The target is hypoxanthine phosphoribosyltransferase from Candidatus Woesearchaeota.

Target sequence: MKHFVRCDELLLDSMRLARKVWNSGYRPTYLLALWRGGTPIGVCVHEFFKRKGESMNHLAIKAESYLVKNGGKDNEIVQLGPMNIKICPGDRLLIVDDVYASGAQIERLLDVLRERVKLKDVEARIAVLYHKPQDNGATPDYFLHETQDFIVFPHELTQMNDAELGEHEPEVAQLLHGD

Starting minibinder sequence: MLSKKEQKELYRLLLKVAERLIEVFEEIRKKNGDDDDDDDDDEMLIMAYRMRRYIRRNPKKVIKAFEKLS

Here is the predicted structure of the unmutated complex.
């Protein structure tokens, strides 16, 4: 079943997520927003904290994944793009994304990051809009919704067929197909 | 429930976020130039423009939606 997220819904949920992190008392010094879906959420969280009087460093982090086929089986490999981050002892990370399922991509991100900065114990917390629980029991530190639905975010136009685009994003359909 | 002052502050914050998203994604697209496989930059920029347009055209609806969720 598909759940289509509207732009205003995304913005509102991002502010609700920011408030949830704020109310927990956690005050990150670095906000790492995963490209693509985490980026608008991360900007919202950053601006929310700024309005509350807290500044943090904000970075968009690109984590690339691709499928490697081995005898008819697909394997997902996650690679992190270049990161120009100066993290020191005592920094606190907030990783922001749209959906958290197995958590594997974020675990690899943290492993690579901690190795590059030579800080095995840097504190990190994970904030997402949607948690898709898996059998491994992994869970983010903050989330708004739990679901098993396939979620289509407003920037994921390639996940919509023409009928779905016409129904849910008529203005975008006109921009993409109109001449 | 939000006071009228808090509603105005929320509206201005949401609009500022949308404007900053536009700036961010325009910079990304500009630096990447002609990215052959990456329609992602265009989709993100379109979304950011739509967010700003929606907020600017519907201030009362935006505030009302946020009040329901607070």
């Amino acid at each position: 079943m598909k759940h289509f997220v509207r732009c205003d819904e995304l913005l509102l949920d991002s502010m609700r997520l920011a408030r949830k992190v704020w109310n927990s008392g956690y005050r990150p010094t670095y906000l790492l927003a995963l490209w693509r879906g985490g980026t608008p959420i991360g900007v919202c969280v950053h601006e929310f904290f700024k309005r509350k009087g807290e500044s943090m460093n904000h970075l968009a982090i690109k984590a690339e994944s691709y499928l490697v086929k081995n005898g008819g089986k697909d394997n997902e490999i996650v690679q992190l793009g270049p990161m120009n981050i100066k993290i020191c002892p005592g920094d606190r990370l907030l990783i922001v994304d749209d959906v958290y399922a197995s958590g594997a991509q974020i675990e690899r991100l943290l492993d690579v990051l901690r190795e590059r900065v030579k800080l095995k114990d840097v504190e990190a917390r994970i904030a997402v809009l949607y948690h898709k629980p898996q059998d491994n029991g992994a869970t983010p530190d903050y989330f708004l919704h739990e679901t098993q639905d396939f979620i289509v975010f407003p920037h994921e136009l390639t996940q919509m067929n023409d009928a779905e685009l016409g129904e849910h994003e008529p203005e975008v359909a006109q921009l993409l197909h109109g001449d | 429930m939000l006071s009228k002052k808090e509603q105005k502050e929320l509206y201005r914050l949401l609009l500022k976020v949308a404007e900053r998203l536009i700036e961010v994604f325009e910079e990304i697209r500009k630096k990447n130039g002609d990215d052959d496989d990456d329609d992602d930059d265009d989709e993100m920029l379109i979304m950011a423009y739509r967010m700003r347009r929606y907020i600017r055209r519907n201030p009362k609806k935006v505030i009302k939606a946020f009040e329901k969720l607070s």

Every structure here, and every gain, loss or tie, is a computational estimate rather than a measurement.

## Mutant 1

What does L10->I + D40->E + L69->I + S70->Q in the binder do to the strength of the complex? It is predicted to strengthen it greatly.

On the binder's third helix, I69 keeps the leucine's contact with target R16 and its backbone hydrogen bond to R19, and now also rests against L12, M15 and R19. Binder E40 retains the salt bridge to target R36 and adds a backbone hydrogen bond, while I10 and Q70 only graze the target. The wider nonpolar contact at 69 may help, but this mutant cannot apportion the credit. It becomes the incumbent, the design on which further substitutions are made.

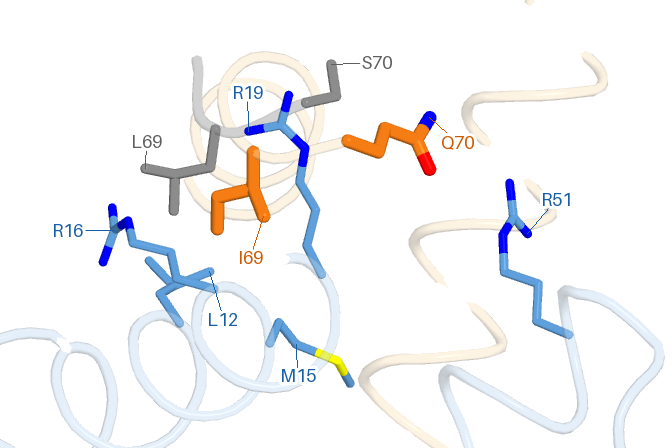
L69->I and S70->Q near target L12, M15, R16, R19 and R51, with the old binder laid onto the new pose, old side chains gray, new ones orange and target residues blue. In every panel, a dashed line is a polar contact in that particular model; the text counts only contacts that most of the models share.

## Mutant 2

Where does V62->F stand relative to the incumbent? Behind it in predicted binding, so valine stays.

On the third helix, V62 only brushes target L12, whereas the ring reaches D8, L11 and L12. Meanwhile binder L14 loses target M15, so the added bulk may disturb the fit nearby.

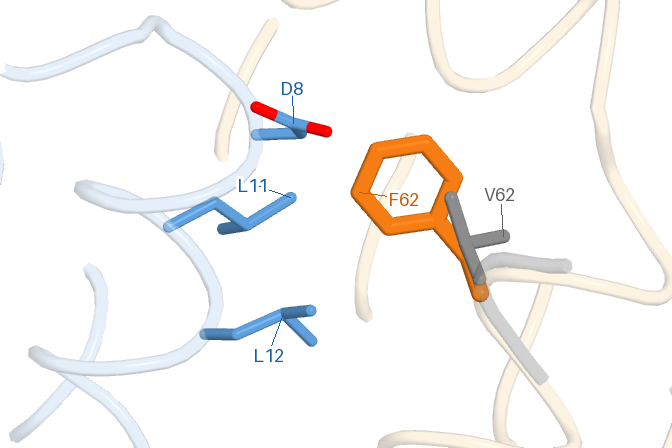
V62->F beside target D8, L11 and L12.

## Mutant 3

Is M51->F + R57->T + K68->W + I69->E an improvement or a regression? A large predicted regression, and we discard it.

In the incumbent, binder M51 lies against target L11, binder R57 pairs with target E171, and binder K68 skims target R19. The mutant cannot be placed reliably, so its contacts are unknown. Putting a charge where I69 meets target L12 and M15 is one plausible cost among several.

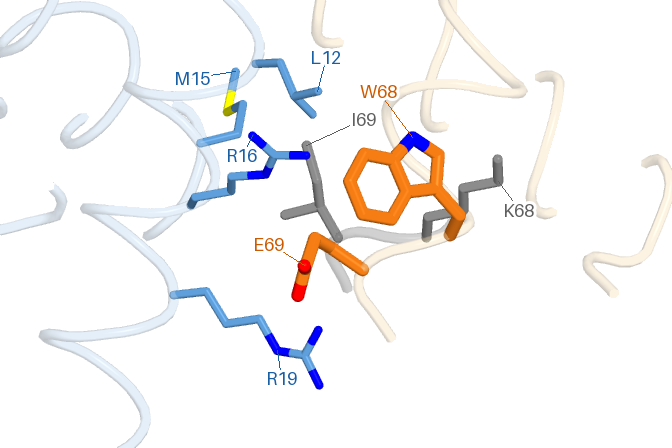
I69->E and K68->W with target L12, M15, R16 and R19.

## Mutant 4

How does E9->K + L14->Q + R50->H + I55->S affect recognition of the target? Predicted recognition suffers badly, and the incumbent stands.

Again there is no trustworthy model of the complex. Binder L14 and I55, which both cover target L11, turn polar, and the binder gives up the arginine that pairs with target E169. Position 9 also becomes positive near target R51. Any of these could hurt.

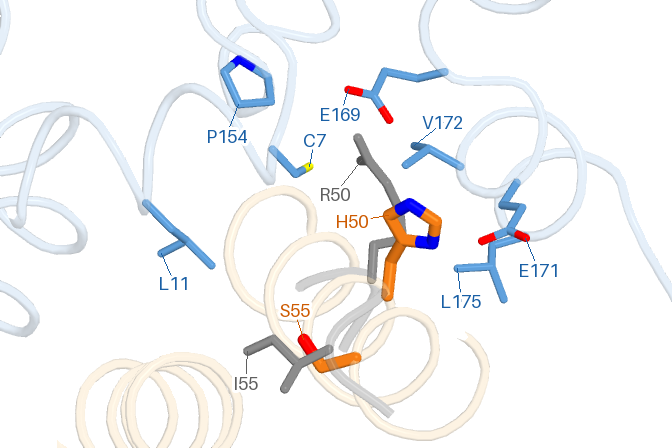
R50->H and I55->S with target residues including C7, L11, P154, E169 and V172.

## Mutant 5

Which binds more strongly, I10->W + R50->Y + R53->N + I69->D or the incumbent? The incumbent is predicted to, and we keep it.

Binder W10 finds target F48, while N53 loses a faint contact with target E171. Binder Y50 stays against target C7 and V172 but lacks arginine's salt bridge to E169 and hydrogen bond to the P154 backbone. Binder D69 gains a salt bridge to target R16 and abandons L12, M15 and R19. The losses seem to outweigh the gains.

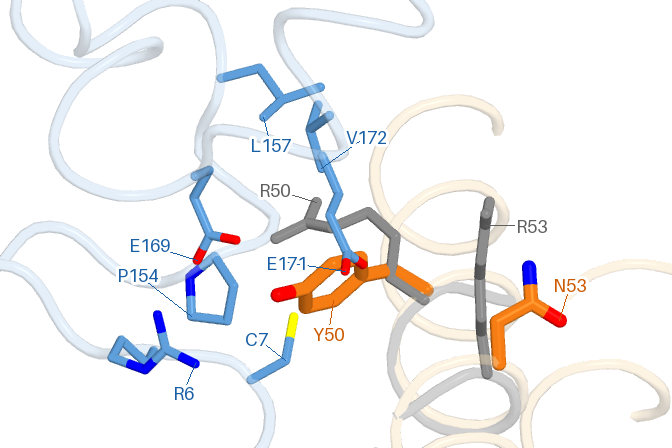
R50->Y and R53->N near target C7, P154, E169, E171 and V172.

## Mutant 6

What does E9->G + M47->L + R53->Y + Y54->H do to the complex? It weakens it sharply in the prediction, so none of these is kept.

On the second helix, L47 keeps target P154 and H155 and gains C7, but lets go of L10 and P40, perhaps because branched leucine lacks methionine's reach. Binder H54 loses the tyrosine's contact with target D8. Binder G9 makes a backbone hydrogen bond to target R51, and position 53 stays peripheral. We cannot single out a culprit.

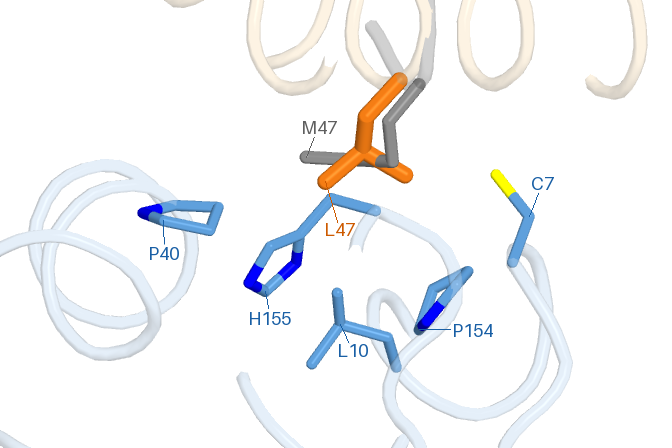
M47->L among target C7, L10, P40, P154 and H155.

## Mutant 7

Can you tell me where V17->L stands against the incumbent? Far behind in computed binding, so V17 remains.

This first-helix valine sits against target L11, C44 and E47. Leucine keeps those and adds M15, but binder L13 and K16 no longer lie against target E47. The site probably has little room to spare, so that a slightly longer side chain displaces its neighbours.

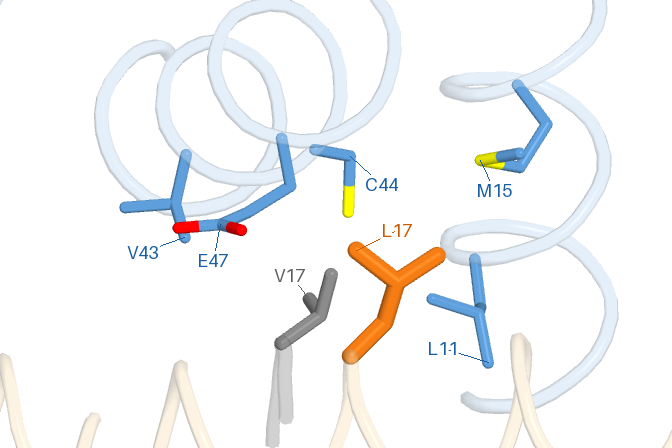
V17->L among target L11, M15, V43, C44 and E47.

## Mutant 8

Is M44->D a step forward or a step back for binding? A long step back, as modelled, and methionine stays.

On the second helix, M44 nestles against target R36, P40 and H155. Aspartate touches target W35 and forms a salt bridge with R36, but leaves P40 and H155. Binder E40 and E43 already pair with that arginine, so another acid is probably poor compensation for a long nonpolar side chain.

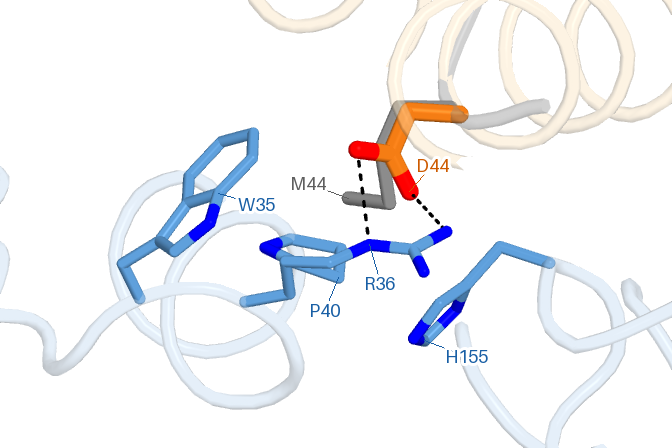
M44->D beside target W35, R36, P40 and H155.

## Mutant 9

What happens to recognition with E9->Y? It is predicted to suffer greatly, so we keep glutamate.

Binder E9 makes only glancing contact with target R51, and the mutant yields no dependable placement. An acid may suit this positively charged neighbourhood, but the contacts do not explain so large an effect.

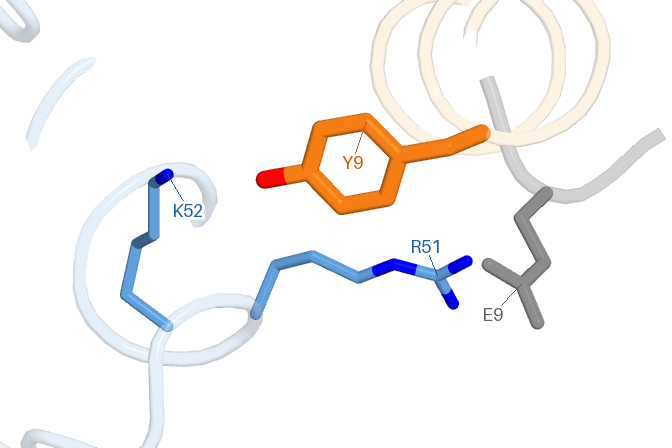
E9->Y with target R51 and K52.

## Mutant 10

Rank F66->M against the incumbent: which holds the target more tightly? The incumbent, by prediction, so it stays.

On the third helix, F66 lies against target M15 and F48. Methionine keeps M15 but trades F48 for L12, which suggests that contact between the two aromatic rings is worth more.

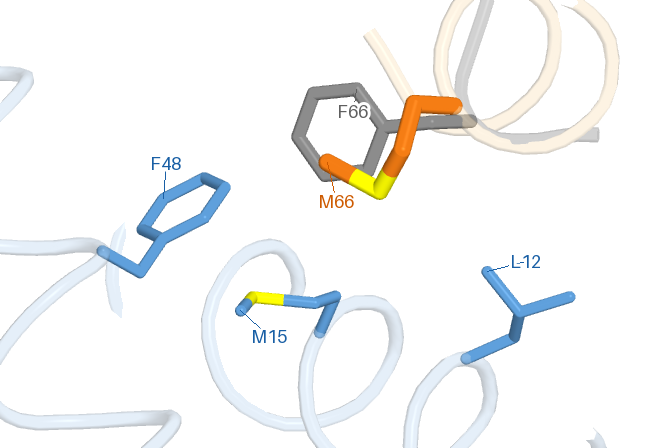
F66->M beside target L12, M15 and F48.

## Mutant 11

What does K16->R do to the strength of the complex? It is expected to strengthen it, and this mutant becomes the incumbent.

On the first helix, both residues form a salt bridge with target E47. Lysine also sits close to the positive target K50, and arginine does not. Less repulsion may explain the gain, as may new contacts of binder M44 with target W35 and binder F66 with target R51.

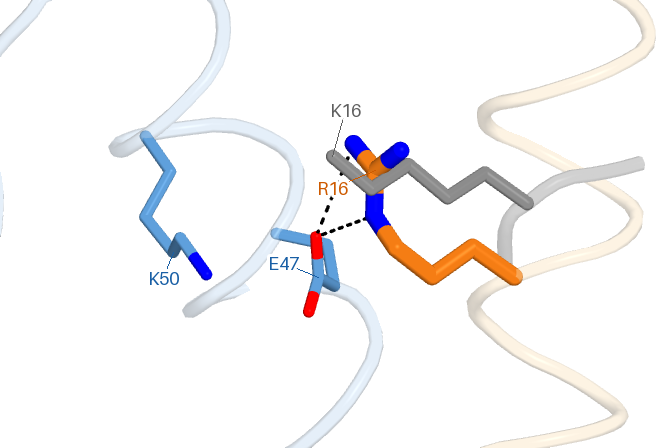
K16->R near target E47 and K50.

## Mutant 12

Where would you place E27->Q relative to the incumbent? Level with it in predicted binding, and it is not adopted.

Neither side chain at this first-helix position makes lasting contact with the target, which is presumably why removing the charge matters little.

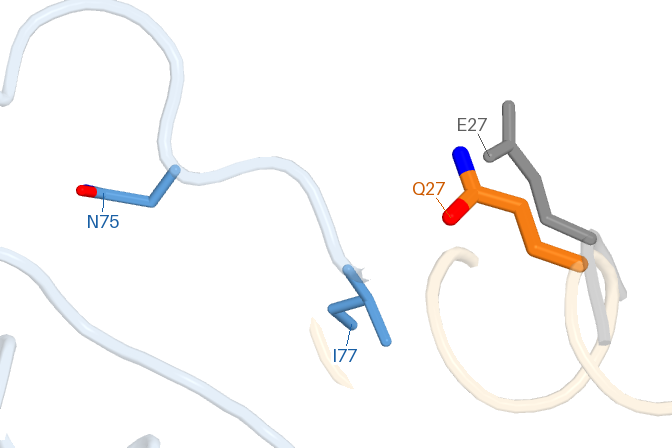
E27->Q with target N75 and I77.

## Mutant 13

Is I10->K an improvement or a regression? A large regression in computed binding, so isoleucine stays.

On the first helix, I10 just brushes target R51, and lysine finds no stable partner. Elsewhere, binder F66 loses target F48 and R51. We might suspect repulsion between lysine and arginine, but the effect could as well be indirect, through how the binder's helices fit together.

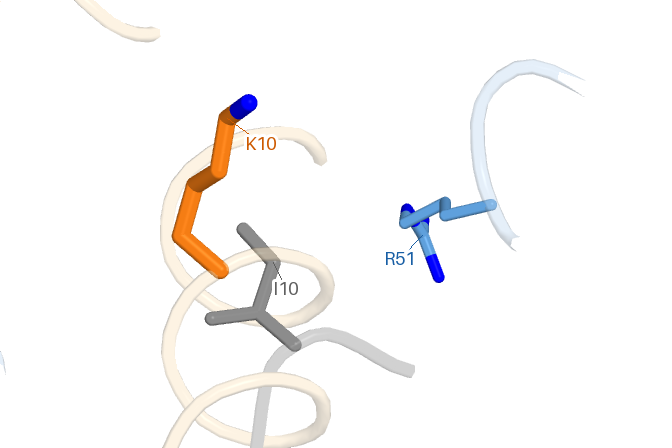
I10->K near target R51.

## Mutant 14

How does I10->L affect recognition of the target? Predicted recognition suffers heavily, and I10 is kept.

Leucine is uncharged, so repulsion cannot be the general explanation at this position. Like lysine, it makes no lasting target contact, and binder F66 again loses target F48. Isoleucine's shape may help seat the helices, though its own target contact does not explain the effect. This reversal isolates one substitution from the first mutant and suggests that it matters.

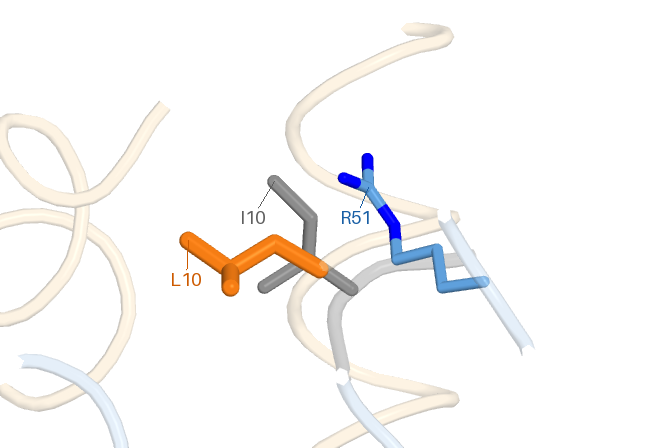
I10->L near target R51.

## Mutant 15

Which binds more strongly, Y54->N or the incumbent? The incumbent, by a wide predicted margin, and it stays.

On the second helix, Y54 rests on target D8, whereas the small asparagine only skims C7. Binder R50 also loses its hydrogen bond to target P154, and binder M51 shifts from target L11 to C7. The ring may steady this whole stretch.

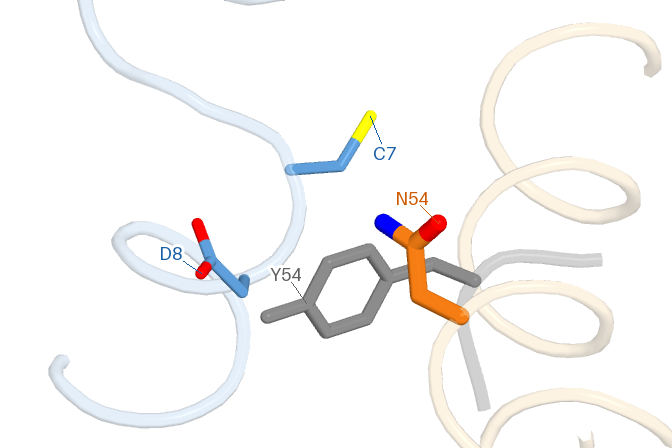
Y54->N beside target C7 and D8.

## Mutant 16

What does L13->F do to the complex? It is predicted to strengthen it, giving us a new incumbent.

On the first helix, L13 contacts target E47 alone, while phenylalanine spreads across M15, E47, F48 and R51. Binder E9 also gains a salt bridge to target R51, and binder V17 and V24 reach target M15 and V43, respectively. A broad, flat ring seems to fill this surface better.

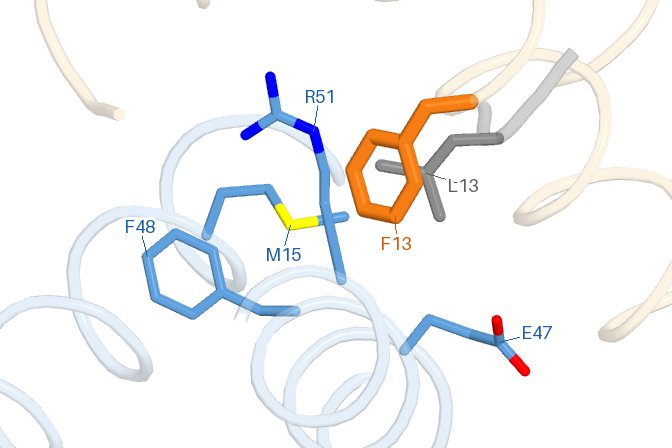
L13->F among target M15, E47, F48 and R51.

## Mutant 17

Where does D38->E stand against the incumbent? Level in modelled binding, so we leave D38.

This binder loop residue has no persistent target contact in either form, and lengthening it preserves the charge.

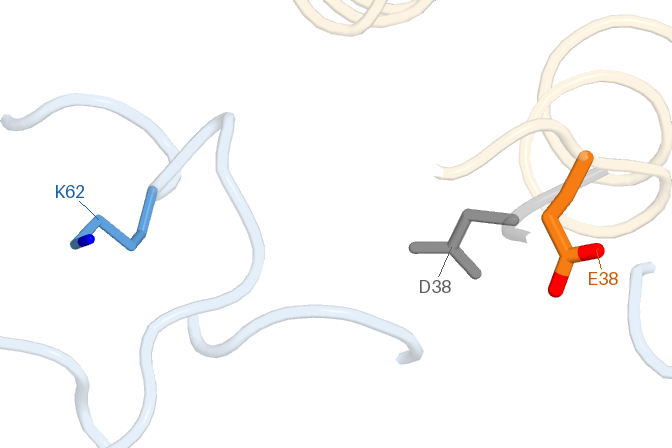
D38->E with target K62.

## Mutant 18

Is F13->L + E40->D + M47->F + I69->A an improvement or a regression? A large predicted regression, and it is set aside.

Binder L13 loses target F48, and the small A69 no longer covers target L12 and M15. Binder D40 still pairs with target R36, and F47 keeps methionine's partners while adding target C7. Undoing F13 probably contributes, since L13->F helps on its own, but the other effects cannot be separated.

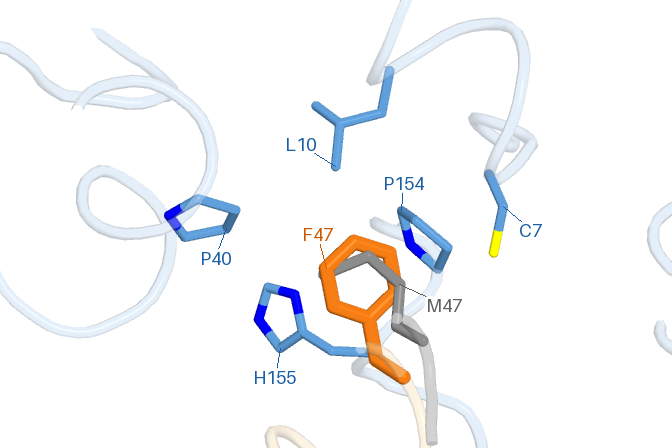
M47->F among target C7, L10, P40, P154 and H155.

## What the target asks of a binder

The best design is mutant 16, which carries L10->I + L13->F + K16->R + D40->E + L69->I + S70->Q and is predicted to bind far better than the start.

Final sequence: MLSKKEQKEIYRFLLRVAERLIEVFEEIRKKNGDDDDDDEDDEMLIMAYRMRRYIRRNPKKVIKAFEKIQ

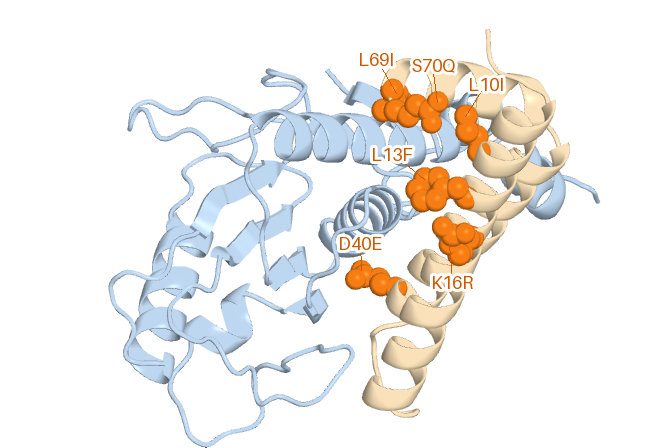
The whole final complex, with the target pale blue, the binder pale orange and side chains that differ from the start as orange spheres.

The predictions favor well-fitted nonpolar cover over target L11, L12, M15, C44 and F48, with phenylalanine at binder 13 and 66, a compact valine at 17 and, on evidence from combined substitutions only, isoleucine at 69. They favor long, flexible methionines at binder 44 and probably 47 against target P40 and H155, and tyrosine at binder 54 against target D8. Isoleucine at binder 10 matters despite scarcely meeting the target.

Around these, the favored design matches charges: binder E40 and E43 with target R36, binder R50 with target E169, and binder E9 with target R51. Arginine is preferred to lysine at binder 16, while positions 27 and 38 tolerate the mild substitutions tried.

The predictions disfavor extra bulk at binder 17 and 62, tyrosine at 9, the loss of the rings at 54 and 66, and a charge in place of nonpolar contact at 44. A side chain that touches more of the target can still lower predicted binding, so watch what its neighbours lose.